Edits to a minibinder against a cyanobacterial 8-oxo-dGTP diphosphatase

A phenylalanine on a strand of the target, 8-oxo-dGTP diphosphatase from Cyanophyceae, offers a nonpolar surface in a site rich in charged side chains. The binder is a helical protein of 94 residues. All structures and binding outcomes described here are predicted, not measured.

Target sequence: MHKIQGCVIILFNSDNKILLVLRDNKESIPFPNSWNLLGGFIEKGESPEECIRREIREEIEIELGNIKFFQKYTVYDREHYIFWKQINLDLTQVKLNEGQRLAYFSKDELEKYQLAFQCNKILNDFFSLVL

Starting binder: SLENYLKIIKLLKELVEGAKNLTEETIPEALKKVEEVKEEIKKLPDSDLKNEILKAIDELIEALKNKDFNAIKDLVIIVRMYIEIAFKRAKRAQ

The two are predicted to dock like this:
């Protein structure tokens, strides 16, 4: 039986603000109406990098160029591969296909929110080790 | 079909609502609801994801029997997340 694995990407602009997506406000999903990193779950035969590229194409219709690997985290009962890229997106031009909206958050703003899943820990570590 | 997933989603909403105020006295009702969810999931096409959902549900049943409220909270999140993924994949396949 295969262990389900996930992938997320930390997209940040030149002001070091992190791109997050507001999850749908549906009681059937976990962390409804909460800010989350973009990403998803790895499909059969897919590498973690292929997964994040597919998820970003599906969610915001963007083709990522070079991306970097950060770390692997355990999120509840499964492993997640964390990627990152500096990219400046004009959010008025980005199409969002899942979730309510996109927004950029500064480090100080992020400290005020309880993000979905383990995003707070992941981002705190990212700011400490990469930015 | 998507109709099967919509029925599962409805049952999950009921389970989540019941879990908000879960006590030792309401555990039998929660177990009954989880068994209903399990039976509906069994009707889904076979897949690795279906197997992981059923495994998480069996773990949730055990957590309920053991009155392990922290595990119950985490496992409800896990089951909802897996079903969200399964529904998204089913929509994409249409």

That phenylalanine, target Phe41, meets binder helix 4, which runs from target Tyr76 to the acidic Glu43 and Glu58. Helix 1 lies beside target loop Glu27 to Pro30, and helix 3 beside the target's N-terminus. Each trial edits the parent sequence, the best design so far, and only improvements are carried forward.

Trial 1. E84V/K88E replaces binder Glu84, which pairs with target Arg23 and rests on Ile29, and binder Lys88, which pairs with target Glu98. The variant is predicted to lose much of its affinity. No reliable complex emerges. Valine cannot form a salt bridge and glutamate may repel Glu98, so either edit could be responsible.

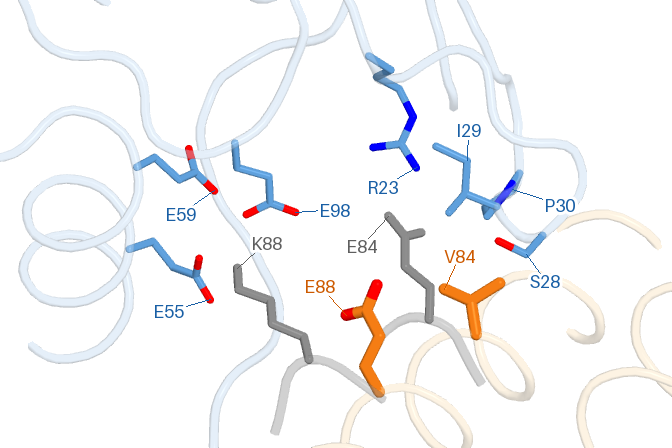
E84V/K88E is shown with old side chains in gray, new ones in orange and target residues, including Arg23, Ile29 and Glu98, in blue. These views use one predicted model apiece and draw its polar contacts as dashes; some don't hold up in repeat predictions, and the text doesn't count them.

Trial 2. L6E/N70Q changes binder Leu6 in helix 1 and Asn70 in a loop, neither in regular contact with the target. Predicted affinity rises, and both edits enter the parent sequence. The new residues also stay clear of the target. Binder Ala71 gains contact with target Tyr76 while binder Lys13 and Tyr82 lose some packing, which does not readily explain the improvement.

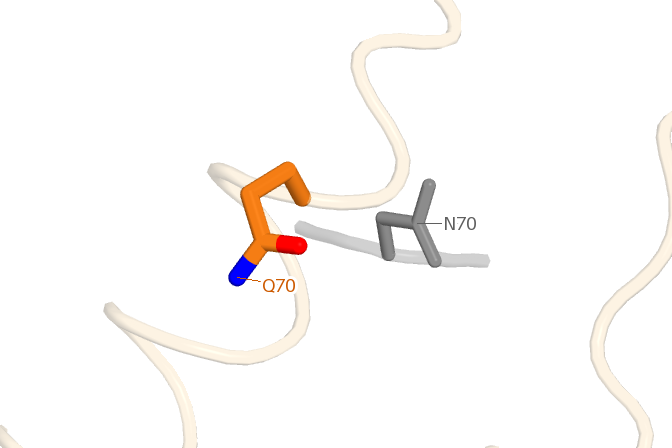
N70Q is shown with no target residue near enough to draw.

Trial 3. I85A shortens a helix 4 side chain that lies against target Phe41. The computed verdict is beneficial, and the edit is kept. Alanine still reaches Phe41, and binder Ile77 and Arg80 gain packing against target Tyr76 and Ile29, respectively, although other contacts with Tyr76 lapse. A methyl group probably lets the helix settle over the ring more easily than a branched side chain does.

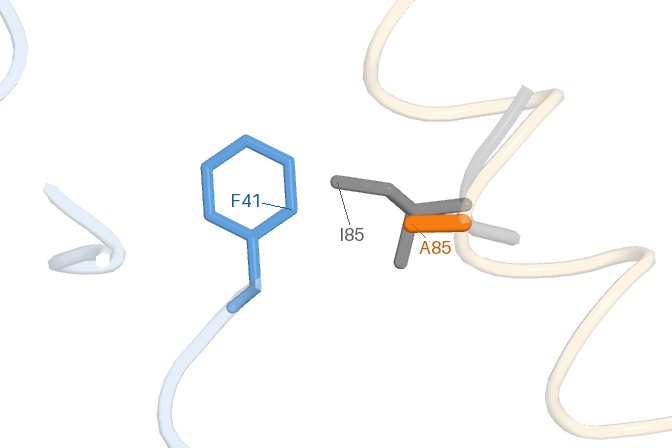
I85A is shown beside target Phe41.

Trial 4. L12D/K20P/I77M/R89K alters binder Leu12, which touches target Ser28; Lys20, which grazes target Glu27; Ile77, which rests on target Tyr76; and Arg89, which pairs with target Glu43. Together these edits compromise predicted affinity. Lys89 keeps the salt bridge and Met77 adds contact with target Pro30, but Asp12 and Pro20 do not engage the target. A new charge and a proline may unsettle helix 1, though neither is tested alone.

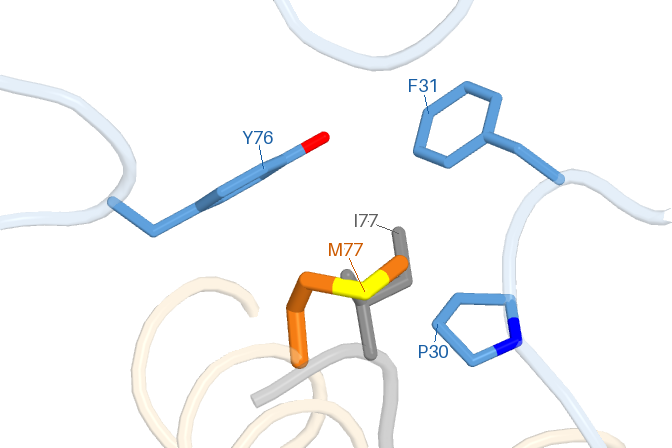
I77M is shown with target Pro30, Phe31 and Tyr76.

Trial 5. I9V trims binder Ile9, a helix 1 residue in marginal contact with target Ser28. Set against the parent sequence, its modelled binding is inferior. Valine contacts target Ser28, Ile29 and Pro30, but the binder shifts, separating its Lys13 from target Glu27 and Ser28 and its Ile77 from target Tyr76. Those losses appear to outweigh the local gain.

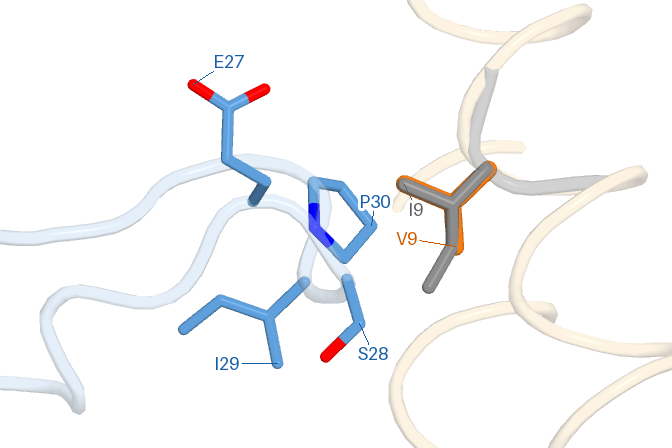
I9V is shown with target Glu27 to Pro30, the old binder overlaid on the variant's pose.

Trial 6. E59D/R92Q changes binder Glu59 in helix 3, which has no persistent target contact, and binder Arg92, which forms salt bridges with target Glu43 and Glu58 despite the nearby target Arg54. The variant suffers a large predicted loss of affinity. It cannot be placed reliably on the target. Removing a positive charge from this acidic patch is a plausible cause, but E59D may also contribute.

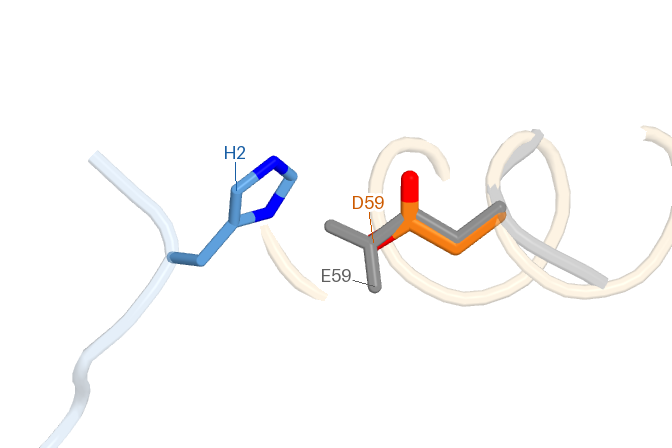
E59D is shown near target His2, the variant overlaid on the earlier pose.

Trial 7. K55L/R92N replaces binder Lys55, which brushes target Met1 and His2, and again the arginine paired with target Glu43 and Glu58. Computed affinity falls steeply. The binder moves, its Leu55 meets target Lys3, and its Arg80 loses a hydrogen bond to the backbone of target Glu27. Asn92 makes no lasting contact and is probably too short and too neutral for the acidic patch, although the edits are not separated.

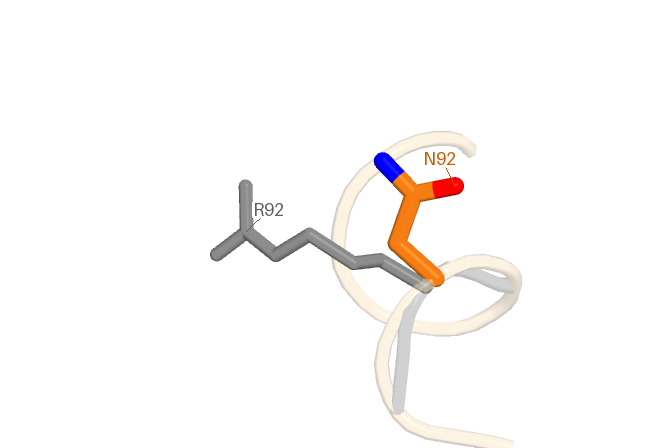
R92N is shown with the old binder overlaid on the variant's pose and no target residue in range.

Trial 8. E52S/D74Q/Y82F/R89E spans helices 3 and 4. Binder Glu52 touches target Ile4, binder Asp74 skims target Tyr76, and binder Arg89 pairs with target Glu43. Binder Tyr82 lies among target Ile4, Phe41 and Arg78, hydrogen bonding to the last. The predicted verdict is strongly detrimental. With no dependable structure the cause is uncertain, but R89E would turn an attraction to Glu43 into a repulsion.

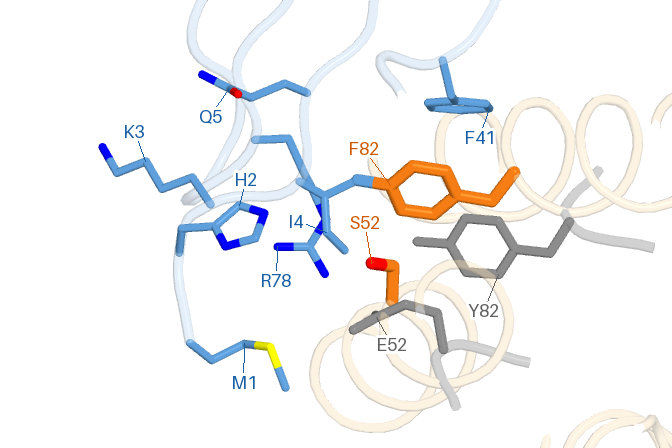
Y82F and E52S are shown with target Met1 to Gln5, Phe41 and Arg78.

Trial 9. L49Q/E52L/R80Y/R92K replaces binder Leu49 and Glu52, both against target Ile4, and binder Arg92 at the acidic patch. It also replaces binder Arg80, which lies along target Ser28 to Pro30 and hydrogen bonds to the backbone of Glu27 and Ile29. These edits leave modelled affinity severely compromised. No trustworthy binding mode results. Tyrosine is unlikely to reproduce the way arginine donates hydrogen bonds to backbone carbonyls, though any of the edits could matter.

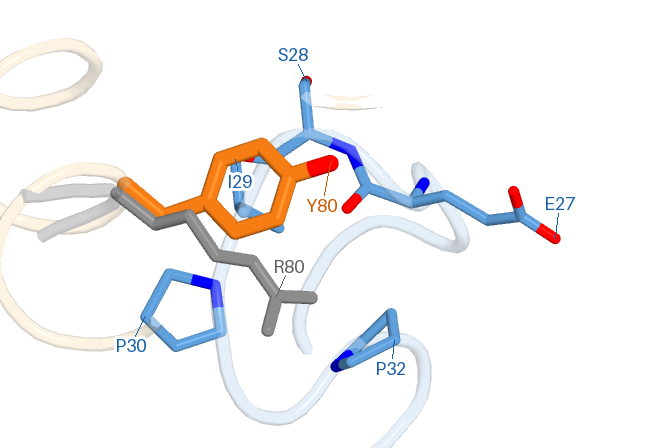
R80Y is shown with target Glu27 to Pro30 and Pro32, the variant overlaid on the earlier pose.

Trial 10. L49H/R80E again changes the leucine on target Ile4 and the arginine that holds the target loop. Compared with the parent sequence, predicted binding is far inferior. His49 leaves Ile4, and Glu80 retains only contact with target Pro30. Binder Lys88 also loses the salt bridges it has by now formed with target Glu55 and Glu59. A carboxylate cannot donate hydrogen bonds to the loop and may repel target Glu27, which likely adds to any cost of L49H.

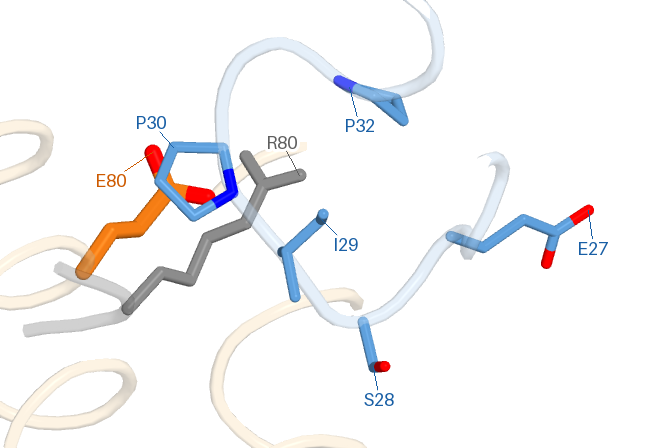
R80E is shown with target Glu27 to Pro30 and Pro32.

Trial 11. K13E/K55E reverses the charges of binder Lys13, which lies against target Glu27 and Ser28, and binder Lys55, at the fringe of target Met1 and His2. The variant gains predicted affinity and becomes the parent sequence. Glu13 keeps the same packing, binder Glu55 has no regular partner on the target, and binder Arg80 adds a salt bridge with target Glu27. Removing the neighboring lysine may free Glu27 to pair with Arg80, but the gain belongs to the edits jointly.

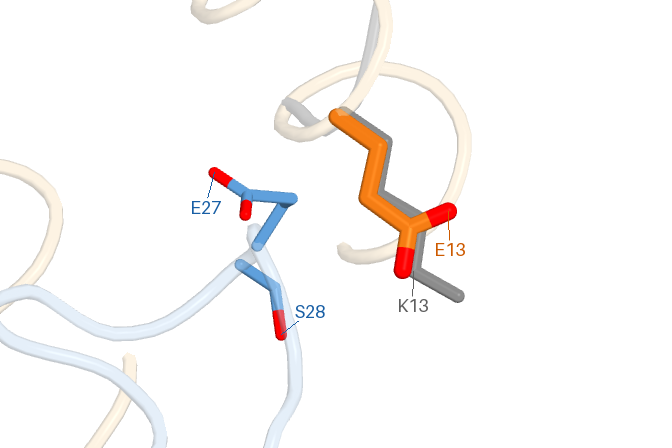
K13E is shown with target Glu27 and Ser28.

Trial 12. E52K/E59D/Y82E/E84Q alters binder Glu52, now hydrogen bonded to the backbone of target Ile4, and the noncontacting binder Glu59. It also replaces the tyrosine among target Ile4, Phe41 and Arg78 and the glutamate paired with target Arg23. Expected affinity falls sharply. The binder's placement is unresolved. A charge beside nonpolar Ile4 and Phe41 and the loss of the Arg23 salt bridge are both possible causes.

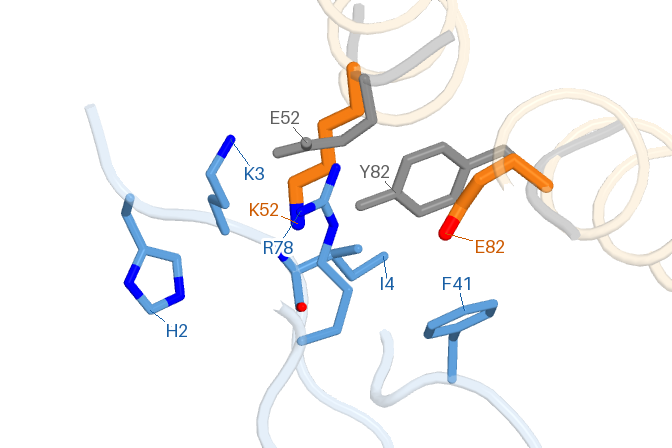
E52K and Y82E are shown with target Ile4, Phe41 and Arg78, the variant overlaid on the earlier pose.

Trial 13. I9V returns in the current parent sequence, where binder Ile9 sits against target Ser28. The computed verdict is inconsequential, and isoleucine stays. Valine preserves the contact, so the extra carbon seems dispensable here. Comparison with trial 5 suggests that the effect of this edit depends on the surrounding sequence.

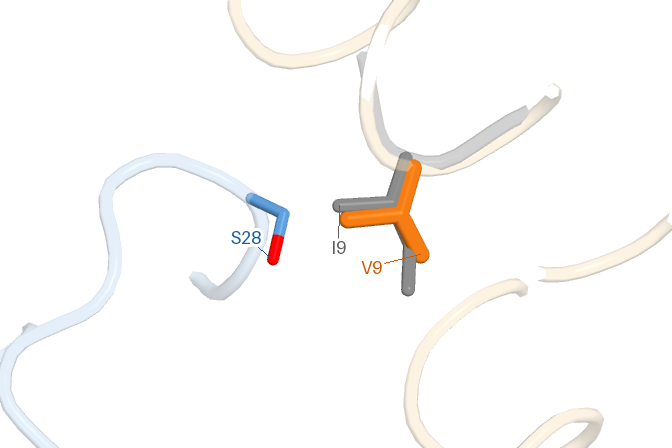
I9V is shown beside target Ser28.

Trial 14. I78Q/R80A/E84F/R89Y replaces helix 4 residues that engage, in order, target Tyr76, the Glu27 loop, Arg23 and Glu43. Introduced into the binder, the edits badly compromise predicted affinity. No credible complex forms in the model. Stripping charged partners from so much of the helix probably accounts for this, though individual costs are unknown.

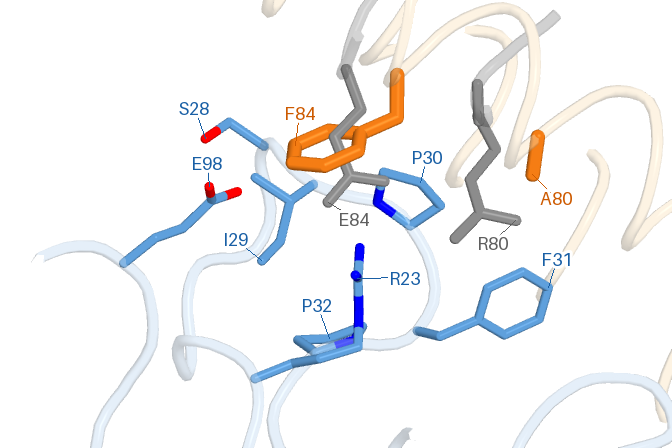
R80A and E84F are shown with target Arg23, Glu98 and Ser28 to Pro32.

Trial 15. E13K/G18I/Y82F/K88A restores lysine beside target Glu27 and Ser28 and enlarges the noncontacting binder Gly18. It also removes the hydroxyl bonded to target Arg78 and the lysine paired with target Glu55 and Glu59. Modelled binding is far inferior to that of the parent sequence. Lys13 keeps its packing, Phe82 touches target Ile4 and Phe41 but not Arg78, and Ile18 and Ala88 stay off the target. Binder Arg80 and Arg92 lose their salt bridges to target Glu27 and Glu43, respectively. The widespread loss of charge pairing is a likely reason, with no single edit isolated.

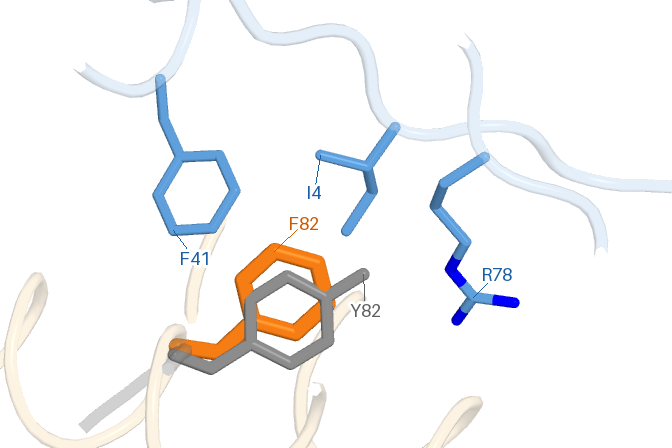
Y82F is shown with target Ile4, Phe41 and Arg78.

Trial 16. E59V changes only binder Glu59, which has no stable target contact. The variant is computed to lose affinity heavily. Its position on the target is uncertain, and the contacts offer no explanation. Valine is a poorer helix former than glutamate and may disturb helix 3, or the lost charge may matter.

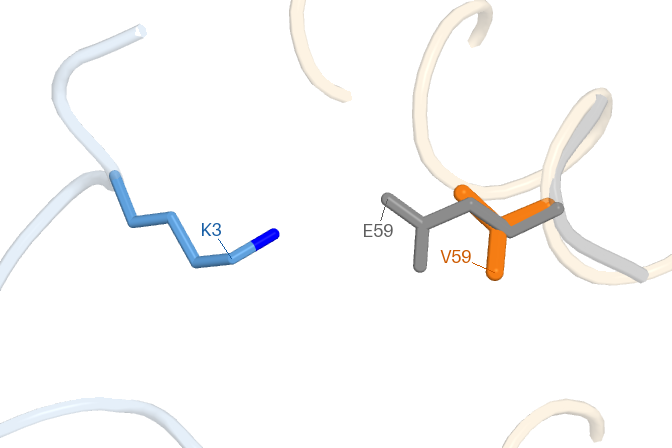
E59V is shown near target Lys3, the variant overlaid on the earlier pose.

Trial 17. E55D shortens binder Glu55, a helix 3 residue without a regular target contact. Predicted affinity stays about level, and the parent sequence is unchanged. Aspartate likewise stays off the target and carries the same charge, so side-chain length seems unimportant here.

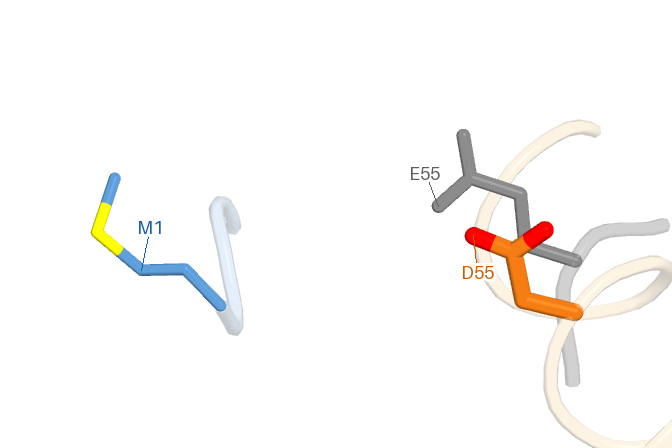
E55D is shown near target Met1.

Trial 18. E59P puts proline in place of the noncontacting binder Glu59. The modelled verdict is strongly detrimental. No well-defined complex is obtained. Proline lacks the backbone hydrogen needed within a helix, and since aspartate and valine also favor helices less than glutamate does, a structural role would fit every edit made here.

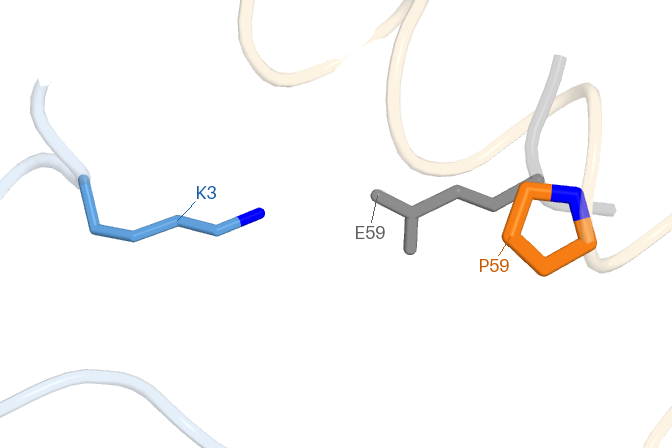
E59P is shown near target Lys3.

Trial 19. V37I/I41V/K73P/Y82L changes binder Val37 and Ile41 in helix 2 and Lys73 early in helix 4, none in sustained target contact, plus the tyrosine among target Ile4, Phe41 and Arg78. The edits give improved predicted affinity and are all kept. Among the new residues only Leu82 touches the target, resting on Arg78 without a hydrogen bond. Binder Glu52 gains a salt bridge with that arginine, and binder Ile78 meets target Asp77, although binder Glu59 now approaches the same acid. The smaller leucine may make room for the new salt bridge, but the other edits could share the credit.

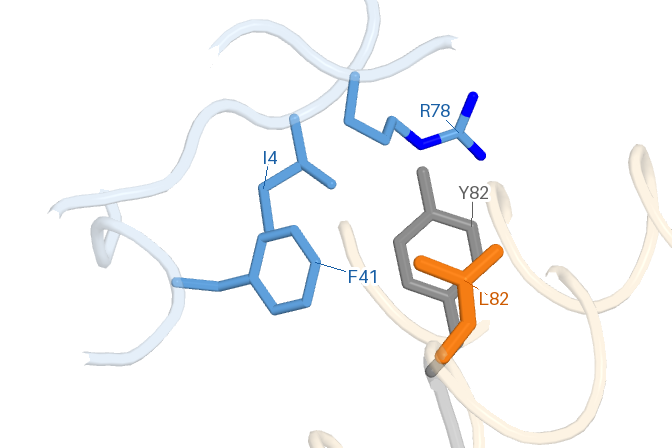
Y82L is shown with target Ile4, Phe41 and Arg78.

The best design is that of trial 19, carrying L6E/K13E/V37I/I41V/K55E/N70Q/K73P/Y82L/I85A. It is predicted to bind far better than the starting binder, with a confidently modelled interface.

Final binder: SLENYEKIIKLLEELVEGAKNLTEETIPEALKKVEEIKEEVKKLPDSDLKNEILEAIDELIEALKNKDFQAIPDLVIIVRMLIEAAFKRAKRAQ

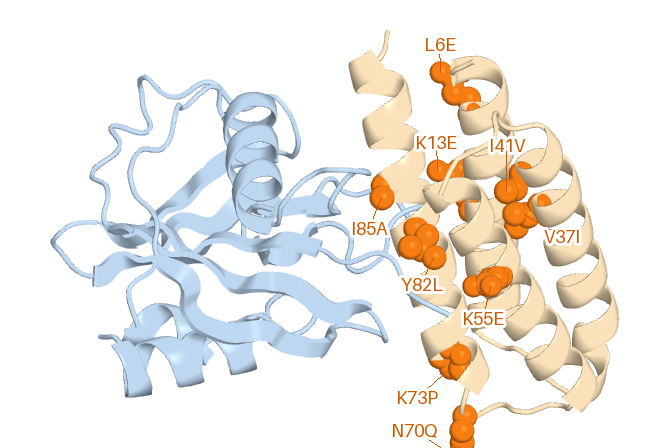
The final complex is shown with the target in pale blue, the binder in pale orange and side chains that differ from the start as orange spheres.

The predictions favor an interface carried by helix 4, with a nonpolar center and charged flanks. Binder Ile77, Ile78 and Met81 together cover target Phe31, Phe41, Tyr76 and Phe117. Alanine is preferred to isoleucine at binder position 85, over Phe41, the only gain traced to a single edit. Binder position 82 accepts leucine, with binder Glu52 pairing with target Arg78 and bonding to the backbone of target Ile4.

Around this center, the favored binder has arginine at 80 for the target's Glu27 loop, glutamate at 84 for target Arg23, and long basic side chains at 88, 89 and 92 for target Glu43, Glu55, Glu58 and Glu59. Glutamates at binder positions 13 and 55 are jointly preferred to lysines. The predictions argue against neutralizing or reversing the interface charges of helix 4, although that evidence comes from combined edits. They also argue against poor helix formers in place of binder Glu59, which matters despite making no favorable target contact in the final model.